The target is an SCP2 domain-containing protein from Actinomycetota, with the sequence: MAKYLTQEWLDEVVRLGQSFPERAGTSARMQYRITNMPAGVEDCWFYWVVDNGKLLEAKIGQDPDPDFTMVVSYADNRLVQEGSLDPNAAFMQGKMKVTGSMAKLMALMPLTASPDYKAIQEQIREITEY

The starting antibody Fv, numbered sequentially along each chain, is: VH: QVQLLQGGAGLLKPSETLSLTCAVYGGSISDYNWSWIRQPPGKGLEWIGEIKPDGSANYNPSLESRISISVDTSKNQVFLRVRFVTAADTAVYFCSGKYGNDNPFSPYHIWGQGTMVTVSS VL: DIVMTQSPLSLPVTPGEPASISCRSSQSLLDSDGASILVWYLQKPGQAPHLLIYLIRLRFSGVPGRFSGSGSGTDFTLKISRVEVEDVGVYYCMQFTLDSATFGQGTKLEIK

The predicted pose of the binder on its target:
Amino acid sequence: MAKYLTQEWLDEVVRLGQSFPERAGTSARMQYRITNMPAGVEDCWFYWVVDNGKLLEAKIGQDPDPDFTMVVSYADNRLVQEGSLDPNAAFMQGKMKVTGSMAKLMALMPLTASPDYKAIQEQIREITEY
Amino acid sequence: QVQLLQGGAGLLKPSETLSLTCAVYGGSISDYNWSWIRQPPGKGLEWIGEIKPDGSANYNPSLESRISISVDTSKNQVFLRVRFVTAADTAVYFCSGKYGNDNPFSPYHIWGQGTMVTVSS
Amino acid sequence: DIVMTQSPLSLPVTPGEPASISCRSSQSLLDSDGASILVWYLQKPGQAPHLLIYLIRLRFSGVPGRFSGSGSGTDFTLKISRVEVEDVGVYYCMQFTLDSATFGQGTKLEIK
């Protein structure tokens, strides 16, 4: 079990994400900023590095040169994490705000829509403590 | 869930101003971008323009000089005005909405029932 | 302006058979000024259009799994794996940017 939005949790996500199949051209550096954290906690910044479909790295902090930045509230991101809010619905509703490269975001769509990704999201839920 | 109810008439003479309303229920008008889309009888869909929550608007360049889209937040209503109408403006006019706040991925997914507008010859 | 061209314009099908609708843009949707997004709508007779697919391939809430979207650049496809009688109507592709939107001409799907 790993606490949500900690480096320990991100390390587990990377370990599980190494099982993704290789997908040529599916590469991006994705910055997240989680707003409205509980109990007056500062915004949580973390980033992901995907290289040809493989999740190489995930770290608490700010990437100096992300391809795009995704801003989402703690409450909404937790609903997505828990599987009660469809991430596509969250995009459509404006709950996930994106700045930066649209081309890079769209290059990730085959990965994020895949059965492999959904299966790994389920495993991540099982190891996540809130 | 957000619902749209359209109002306004219907039959106009050439050179008159078309005025249509779109009432928004079940949501706040300031959470969305609002659009007008029209469909001449037996023809395809044509985008007219869009207004954002901050009041800025973009219009179809072929219609731009004649179009005004506005909102009244106190009445929760969206308006379309088309000046100097001709028979070519005869169409069903739809209002439509998408989530606002600069989300480039949000598609139009909220639609009014349509209002038939006929411009006599 | 980006021109969206659909084919075929008329598509008679037998229930239970697949259908495929093509949409082509006059310039790349990924390389246009600002973000451009491709969506698909169905307009049933006497109704407003309703959203089927957005971001090229994502199904809107409540859309049956038999609908799928694909494509990139200038060429996009909507597929129905097994057509049902309720799928009758006119299908439109649409692109939009921050400043404008353009529809294809429509494809009328009808039962033979």

All structures and binding outcomes described here are computational predictions, and none comes from an experiment.

Under heavy S106G/light Y54E, the interface is predicted to become far weaker. In the starting design, heavy S106 hydrogen-bonds to the backbone of target M92, while light Y54, a framework residue, bonds to the backbone of target N88 and rests against N88 and M92. The mutant cannot be placed reliably on the target. Removing a hydroxyl and putting a charge beside methionine could each be costly, but their effects are not separated.

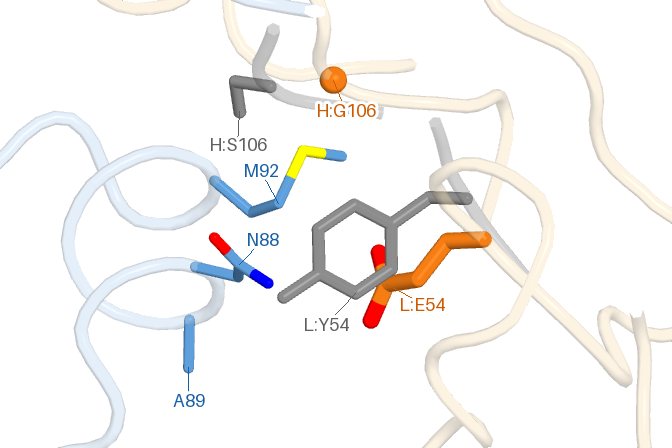
Light Y54E/heavy S106G, with old side chains in gray, new ones in orange and target N88, A89 and M92 in blue. In every panel, a dashed line is a polar contact in that particular model; the discussion ignores those that don't recur across predictions.

The light D33N/Y54F mutant is predicted to bind better than the starting design and becomes the parent. In CDR-L1, light D33 has no persistent contact, whereas N33 forms a backbone-to-backbone hydrogen bond with target A103. Light F54 gives up the tyrosine's hydrogen bond but adds target F91 to its packing partners. Nearby, light L55 reaches target M106 and the backbone of light R59 bonds to target N88. Less charge and polarity plausibly suit this largely nonpolar surface, although neither change can be credited alone.

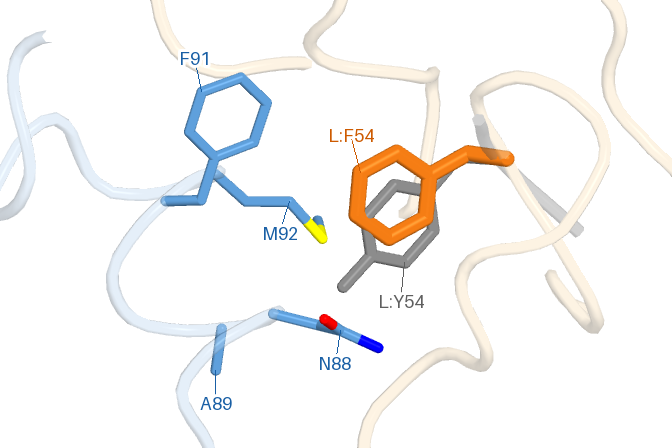
Light Y54F beside target N88, A89, F91 and M92.

It seems from the modelling that heavy S106G/light F54Y, placed in the parent, is highly unfavorable to binding. Glycine removes the hydroxyl that bonds to target M92, tyrosine alters the ring lying against target N88, F91 and M92, and no dependable bound arrangement emerges. Since the starting design accommodates that tyrosine, suspicion falls mainly on the loss of heavy S106.

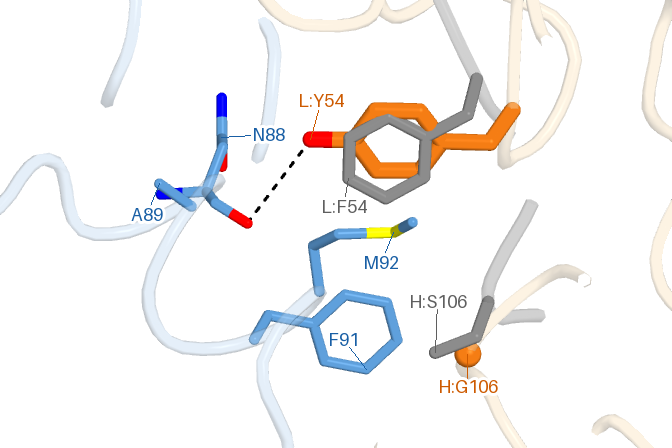
Light F54Y/heavy S106G with target N88, A89, F91 and M92.

In the model, heavy N101D/heavy N103L/light G34L renders the antibody much less sticky toward the target. In the parent's CDR-H3, heavy N101 bonds to the backbone of target M92, and heavy N103 bonds to the backbone of target F91 and leans on that residue. Light G34 only grazes target A103. The mutant's position is too uncertain to assign contacts, but neither aspartate nor leucine can replace asparagine as a side-chain hydrogen-bond donor, which may explain the loss.

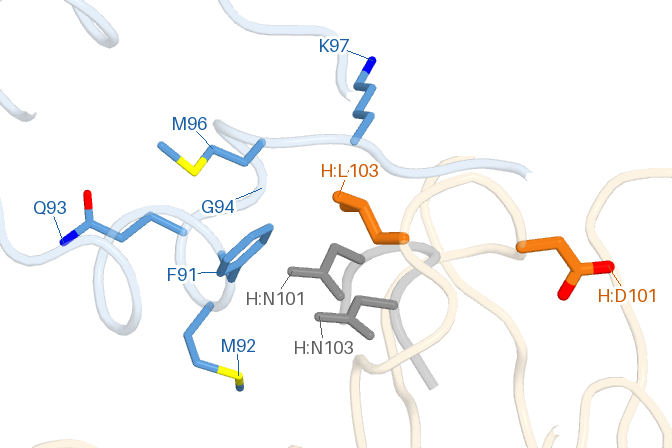
Heavy N101D/N103L with target F91, M92, Q93, G94, M96 and K97.

There is reason to expect that heavy Y99R makes binding far weaker. The parent's tyrosine lies against target M92 and Q93, and with arginine no credible complex is obtained. A flexible, charged side chain is probably a poor substitute for an aromatic face over this methionine, and the tyrosine stays.

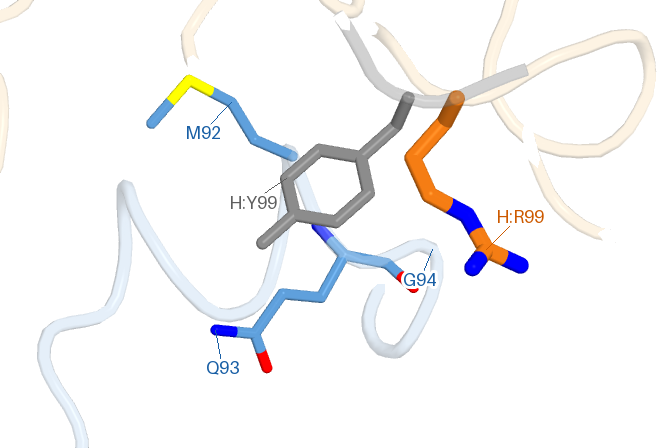
Heavy Y99R near target M92, Q93 and G94.

With light I56V/F60N/F96S applied, predicted binding is enhanced, and all three changes are carried forward. In CDR-L2, light V56 lacks the isoleucine's contact with target M106, which light R57 now picks up. Light N60 merely brushes target M92, where the phenylalanine packs, and light position 96 makes no lasting contact before or after. The changed residues thus touch the target less, and the contacts do not explain the gain.

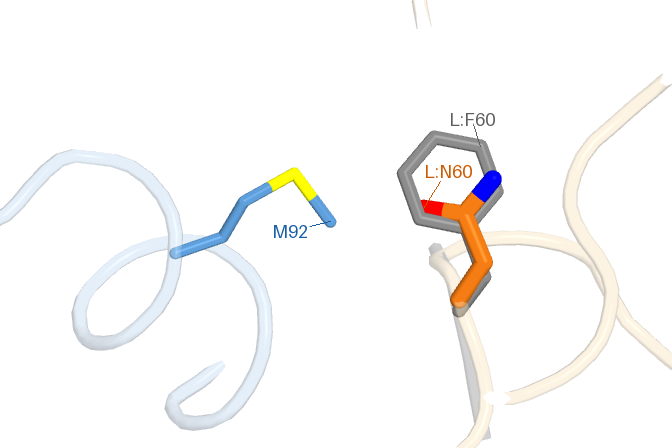
Light F60N beside target M92.

Under light R59M, the modelled interface becomes neither appreciably stronger nor weaker, so the parent is retained. Arginine and methionine both hydrogen-bond to target N88 through their own backbone, which is presumably why the side chain matters little.

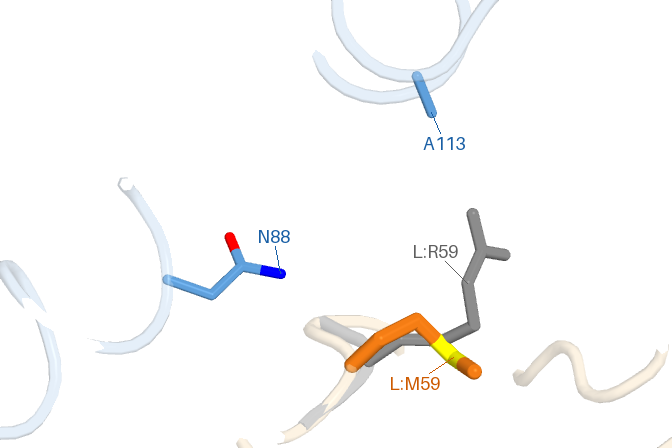
Light R59M with target N88 and A113.

The light R57M mutant is computed to be a better binder than the parent and replaces it. Arginine contacts target M106 and M109, whereas methionine keeps only M109 and light V56 takes up the contact with M106. An uncharged, flexible side chain is likely a better match for this methionine-rich helical surface, where the arginine's charge has no evident partner.

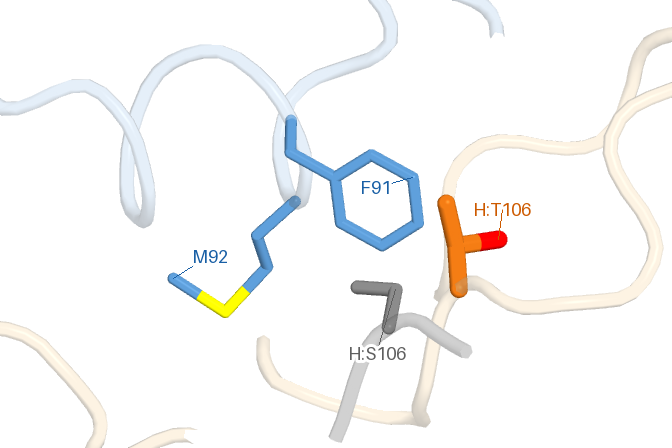
Light R57M with target M106, M109 and P110.

Placed in this parent, heavy S106T appears strongly unfavorable to predicted binding. Threonine sits against target M92 but does not make the serine's hydrogen bond to its backbone. The bonds from heavy N101 to target Q93 and from heavy N103 to target F91 also disappear, and heavy Y99 moves from target M92 to G94 and K97. New packing of light N60 against target M92 does not compensate. Together with the glycine mutants, this suggests that the site needs a hydroxyl and has little room for an extra methyl group.

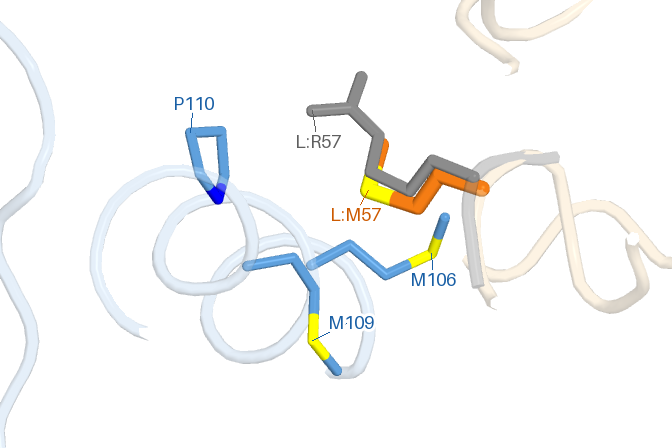
Heavy S106T beside target F91 and M92.

The combination heavy H109Y/light N33H/light S61N renders the modelled antibody less sticky and is set aside. Heavy Y109 extends the histidine's contact with target M92 to Q93. Light H33 keeps the asparagine's packing and backbone bond with target M102 and adds a backbone bond to A103. However, light N61 touches target D86 without the serine's hydrogen bond, heavy Y99 leaves target M92 for G94, and light V56 loses target M106. The lost methionine packing may outweigh the additions, though no single change can be blamed.

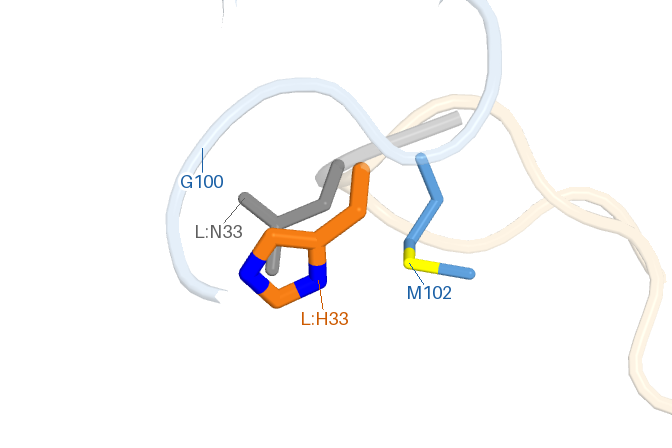
Light N33H with target G100 and M102.

There is reason to expect that light S61Y leaves binding about the same, and the parent keeps its serine. The hydrogen bond to target D86 gives way to packing of the tyrosine against that residue. Either the two interactions are of similar value or this position contributes little.

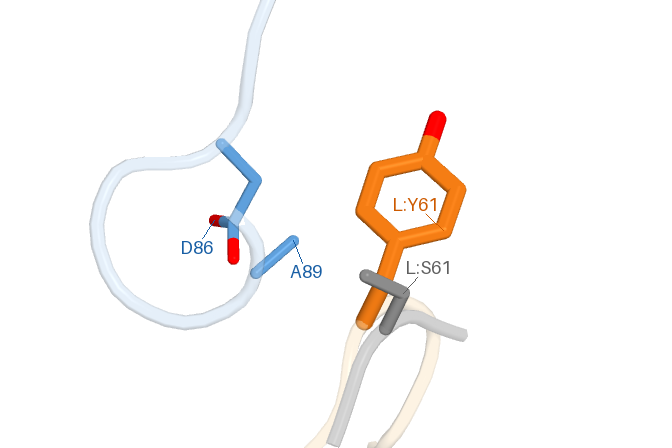
Light S61Y near target D86 and A89.

With light N33S/G34F/L58P applied, binding is expected to be greatly reduced. Light S33 loses the backbone bond and packing with target M102 and only skims G100, while light F34 lacks even the glycine's faint contact with target M102 and A103. Light A35 also parts from target M102. Of the leucine's partners, target N88, F91 and M109, light P58 retains just M109. Although light L30 gains target M106 and light L55 gains target M109, the weakened hold on M102 and F91 probably dominates.

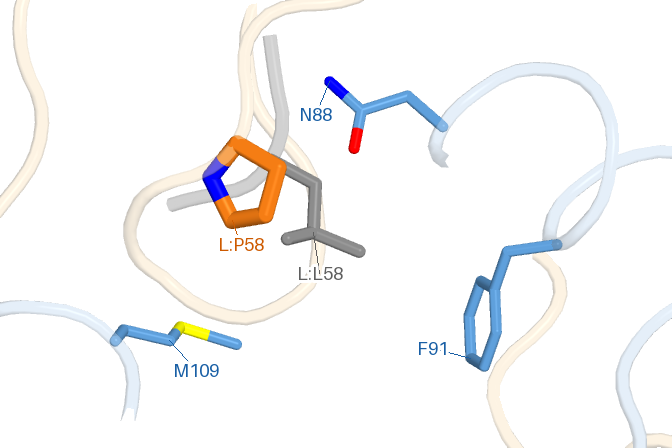
Light L58P with target N88, F91 and M109.

Under light L58I, the computed interface becomes weaker, so leucine is kept. Isoleucine meets the same target residues, N88, F91 and M109, but light F54 loses its contact with target N88. Branching next to the backbone may disturb neighboring packing, which would make shape important here as well as hydrophobicity.

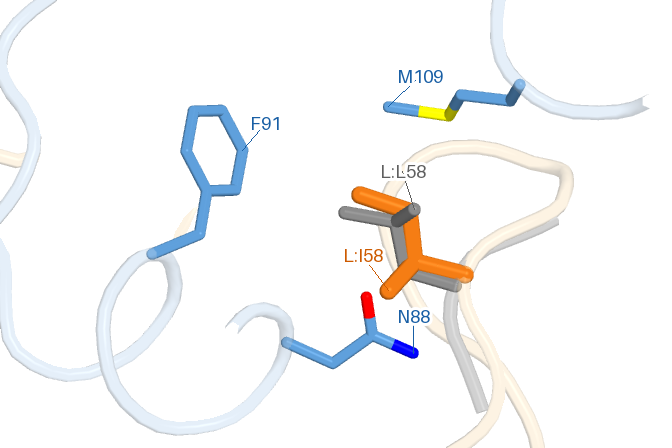
Light L58I with target N88, F91 and M109.

The heavy F105Y mutant is a better predicted binder than the parent, and the change is adopted. Both rings lie against target F91 and M102. Tyrosine preserves the aromatic packing, but its hydroxyl shows no new bond to the target, so the contacts leave the improvement unexplained.

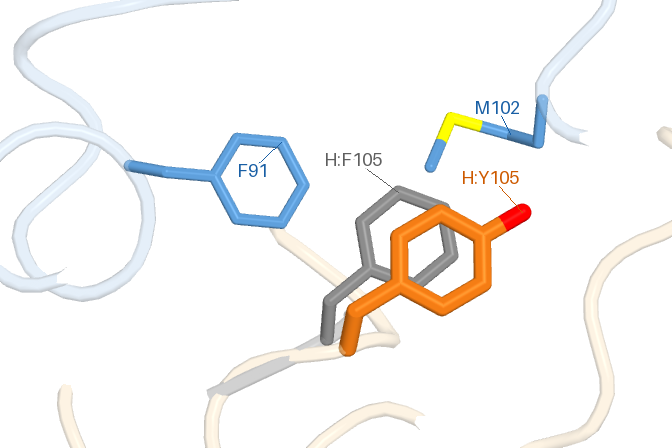
Heavy F105Y beside target F91 and M102.

It seems that heavy Y105A/heavy S106T/light R59I, introduced into the new parent, is very unfavorable to modelled binding. Heavy A105 loses target M102 and scarcely reaches F91, and heavy T106 trades the serine's hydrogen bond for glancing contact with target F91 and M92. Heavy N101 loses its bonds to target M92 and Q93, and heavy Y99 again shifts from target M92 to G94, although light L51 now meets target M92. Light I59 preserves the backbone bond to target N88. Because heavy S106T is already very damaging alone, the cost of the alanine cannot be judged separately.

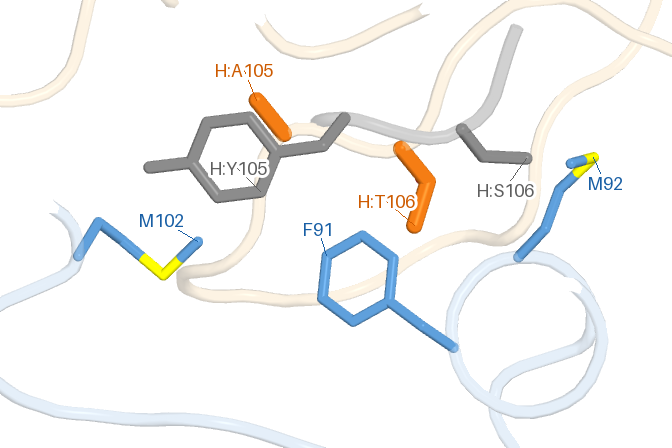
Heavy Y105A/S106T with target F91, M92 and M102.

In the prediction, light A35Y/V56K/L58V renders the antibody far less sticky. In the parent, light A35 touches target M102, light V56 touches target M106, and light L58 spans target N88, F91 and M109. The mutant has no well-defined placement. Crowding by the tyrosine, a lysine charge against methionine and a shorter, β-branched valine are all possible causes.

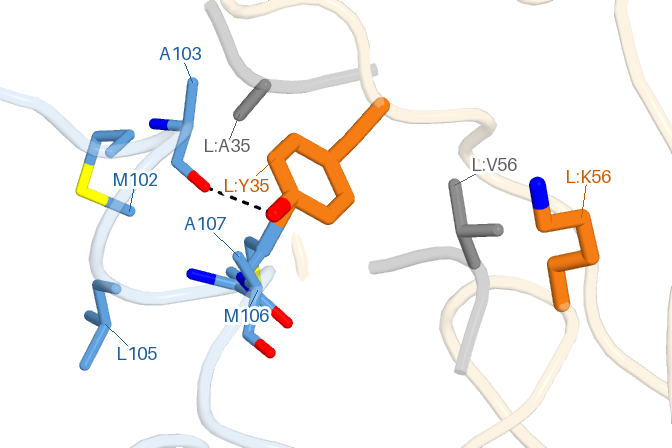
Light A35Y/V56K with target M102, A103, L105, M106 and A107.

There is reason to expect that heavy N103Y makes binding weaker, and it is not kept. Heavy Y103 still hydrogen-bonds to the backbone of target F91 and adds packing against F91, G94 and K97. Yet heavy Y99 loses target M92, and heavy N101 loses its bonds to the backbone of target M92 and Q93. The larger ring apparently gains its contacts at the expense of the rest of the loop.

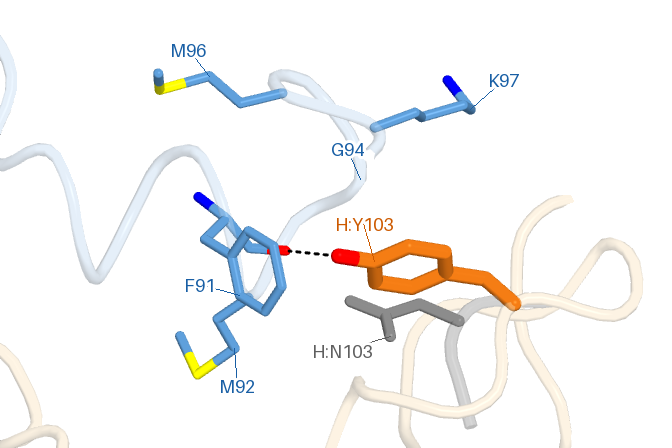
Heavy N103Y with target F91, M92, G94, M96 and K97.

The best design overall carries heavy F105Y and light D33N/Y54F/I56V/R57M/F60N/F96S. It is predicted to bind far better than the starting antibody, and its interface is modelled with confidence.

Its sequence is: VH: QVQLLQGGAGLLKPSETLSLTCAVYGGSISDYNWSWIRQPPGKGLEWIGEIKPDGSANYNPSLESRISISVDTSKNQVFLRVRFVTAADTAVYFCSGKYGNDNPYSPYHIWGQGTMVTVSS VL: DIVMTQSPLSLPVTPGEPASISCRSSQSLLDSNGASILVWYLQKPGQAPHLLIFLVMLRNSGVPGRFSGSGSGTDFTLKISRVEVEDVGVYYCMQSTLDSATFGQGTKLEIK

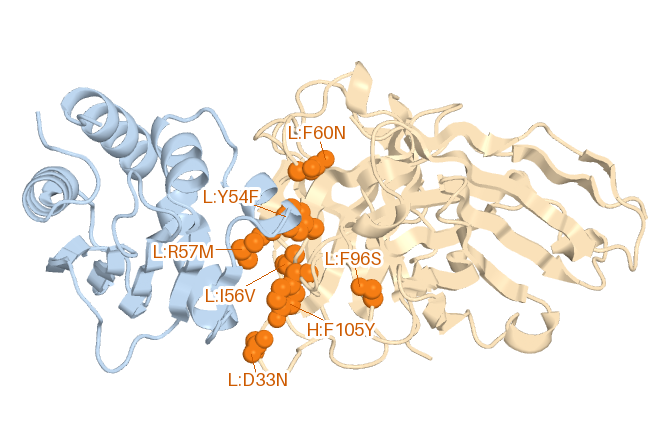
The whole final complex, with the target in pale blue, the antibody in pale orange and side chains that differ from the start as orange spheres.

Against this target, the predictions favor a binder that hydrogen-bonds to the backbone of target F91, M92 and Q93 while covering the surrounding nonpolar side chains. Compact polar residues in CDR-H3 supply the bonds: asparagine at heavy 101 and 103, and serine at heavy 106. Heavy Y99, P107 and H109 and light F54 enclose target M92, and an aromatic ring at heavy 105, preferably tyrosine, bridges target F91 and M102. Along target M102, M106 and M109, the favored light-chain surface is uncharged, with N33 bonding through its backbone and A35, L55, V56, M57 and L58 providing hydrophobic packing. Light 59 and 61 tolerate the single changes tried.

The predictions disfavor arginine at heavy 99, bulk at heavy 103 and β-branching at heavy 106 or light 58. Mutants with several changes also cast doubt on glycine at heavy 106 and charge at light 54 or 56. Added contacts are not favored when they come at the price of pulling heavy Y99 off target M92 or breaking the CDR-H3 hydrogen bonds to the target's backbone.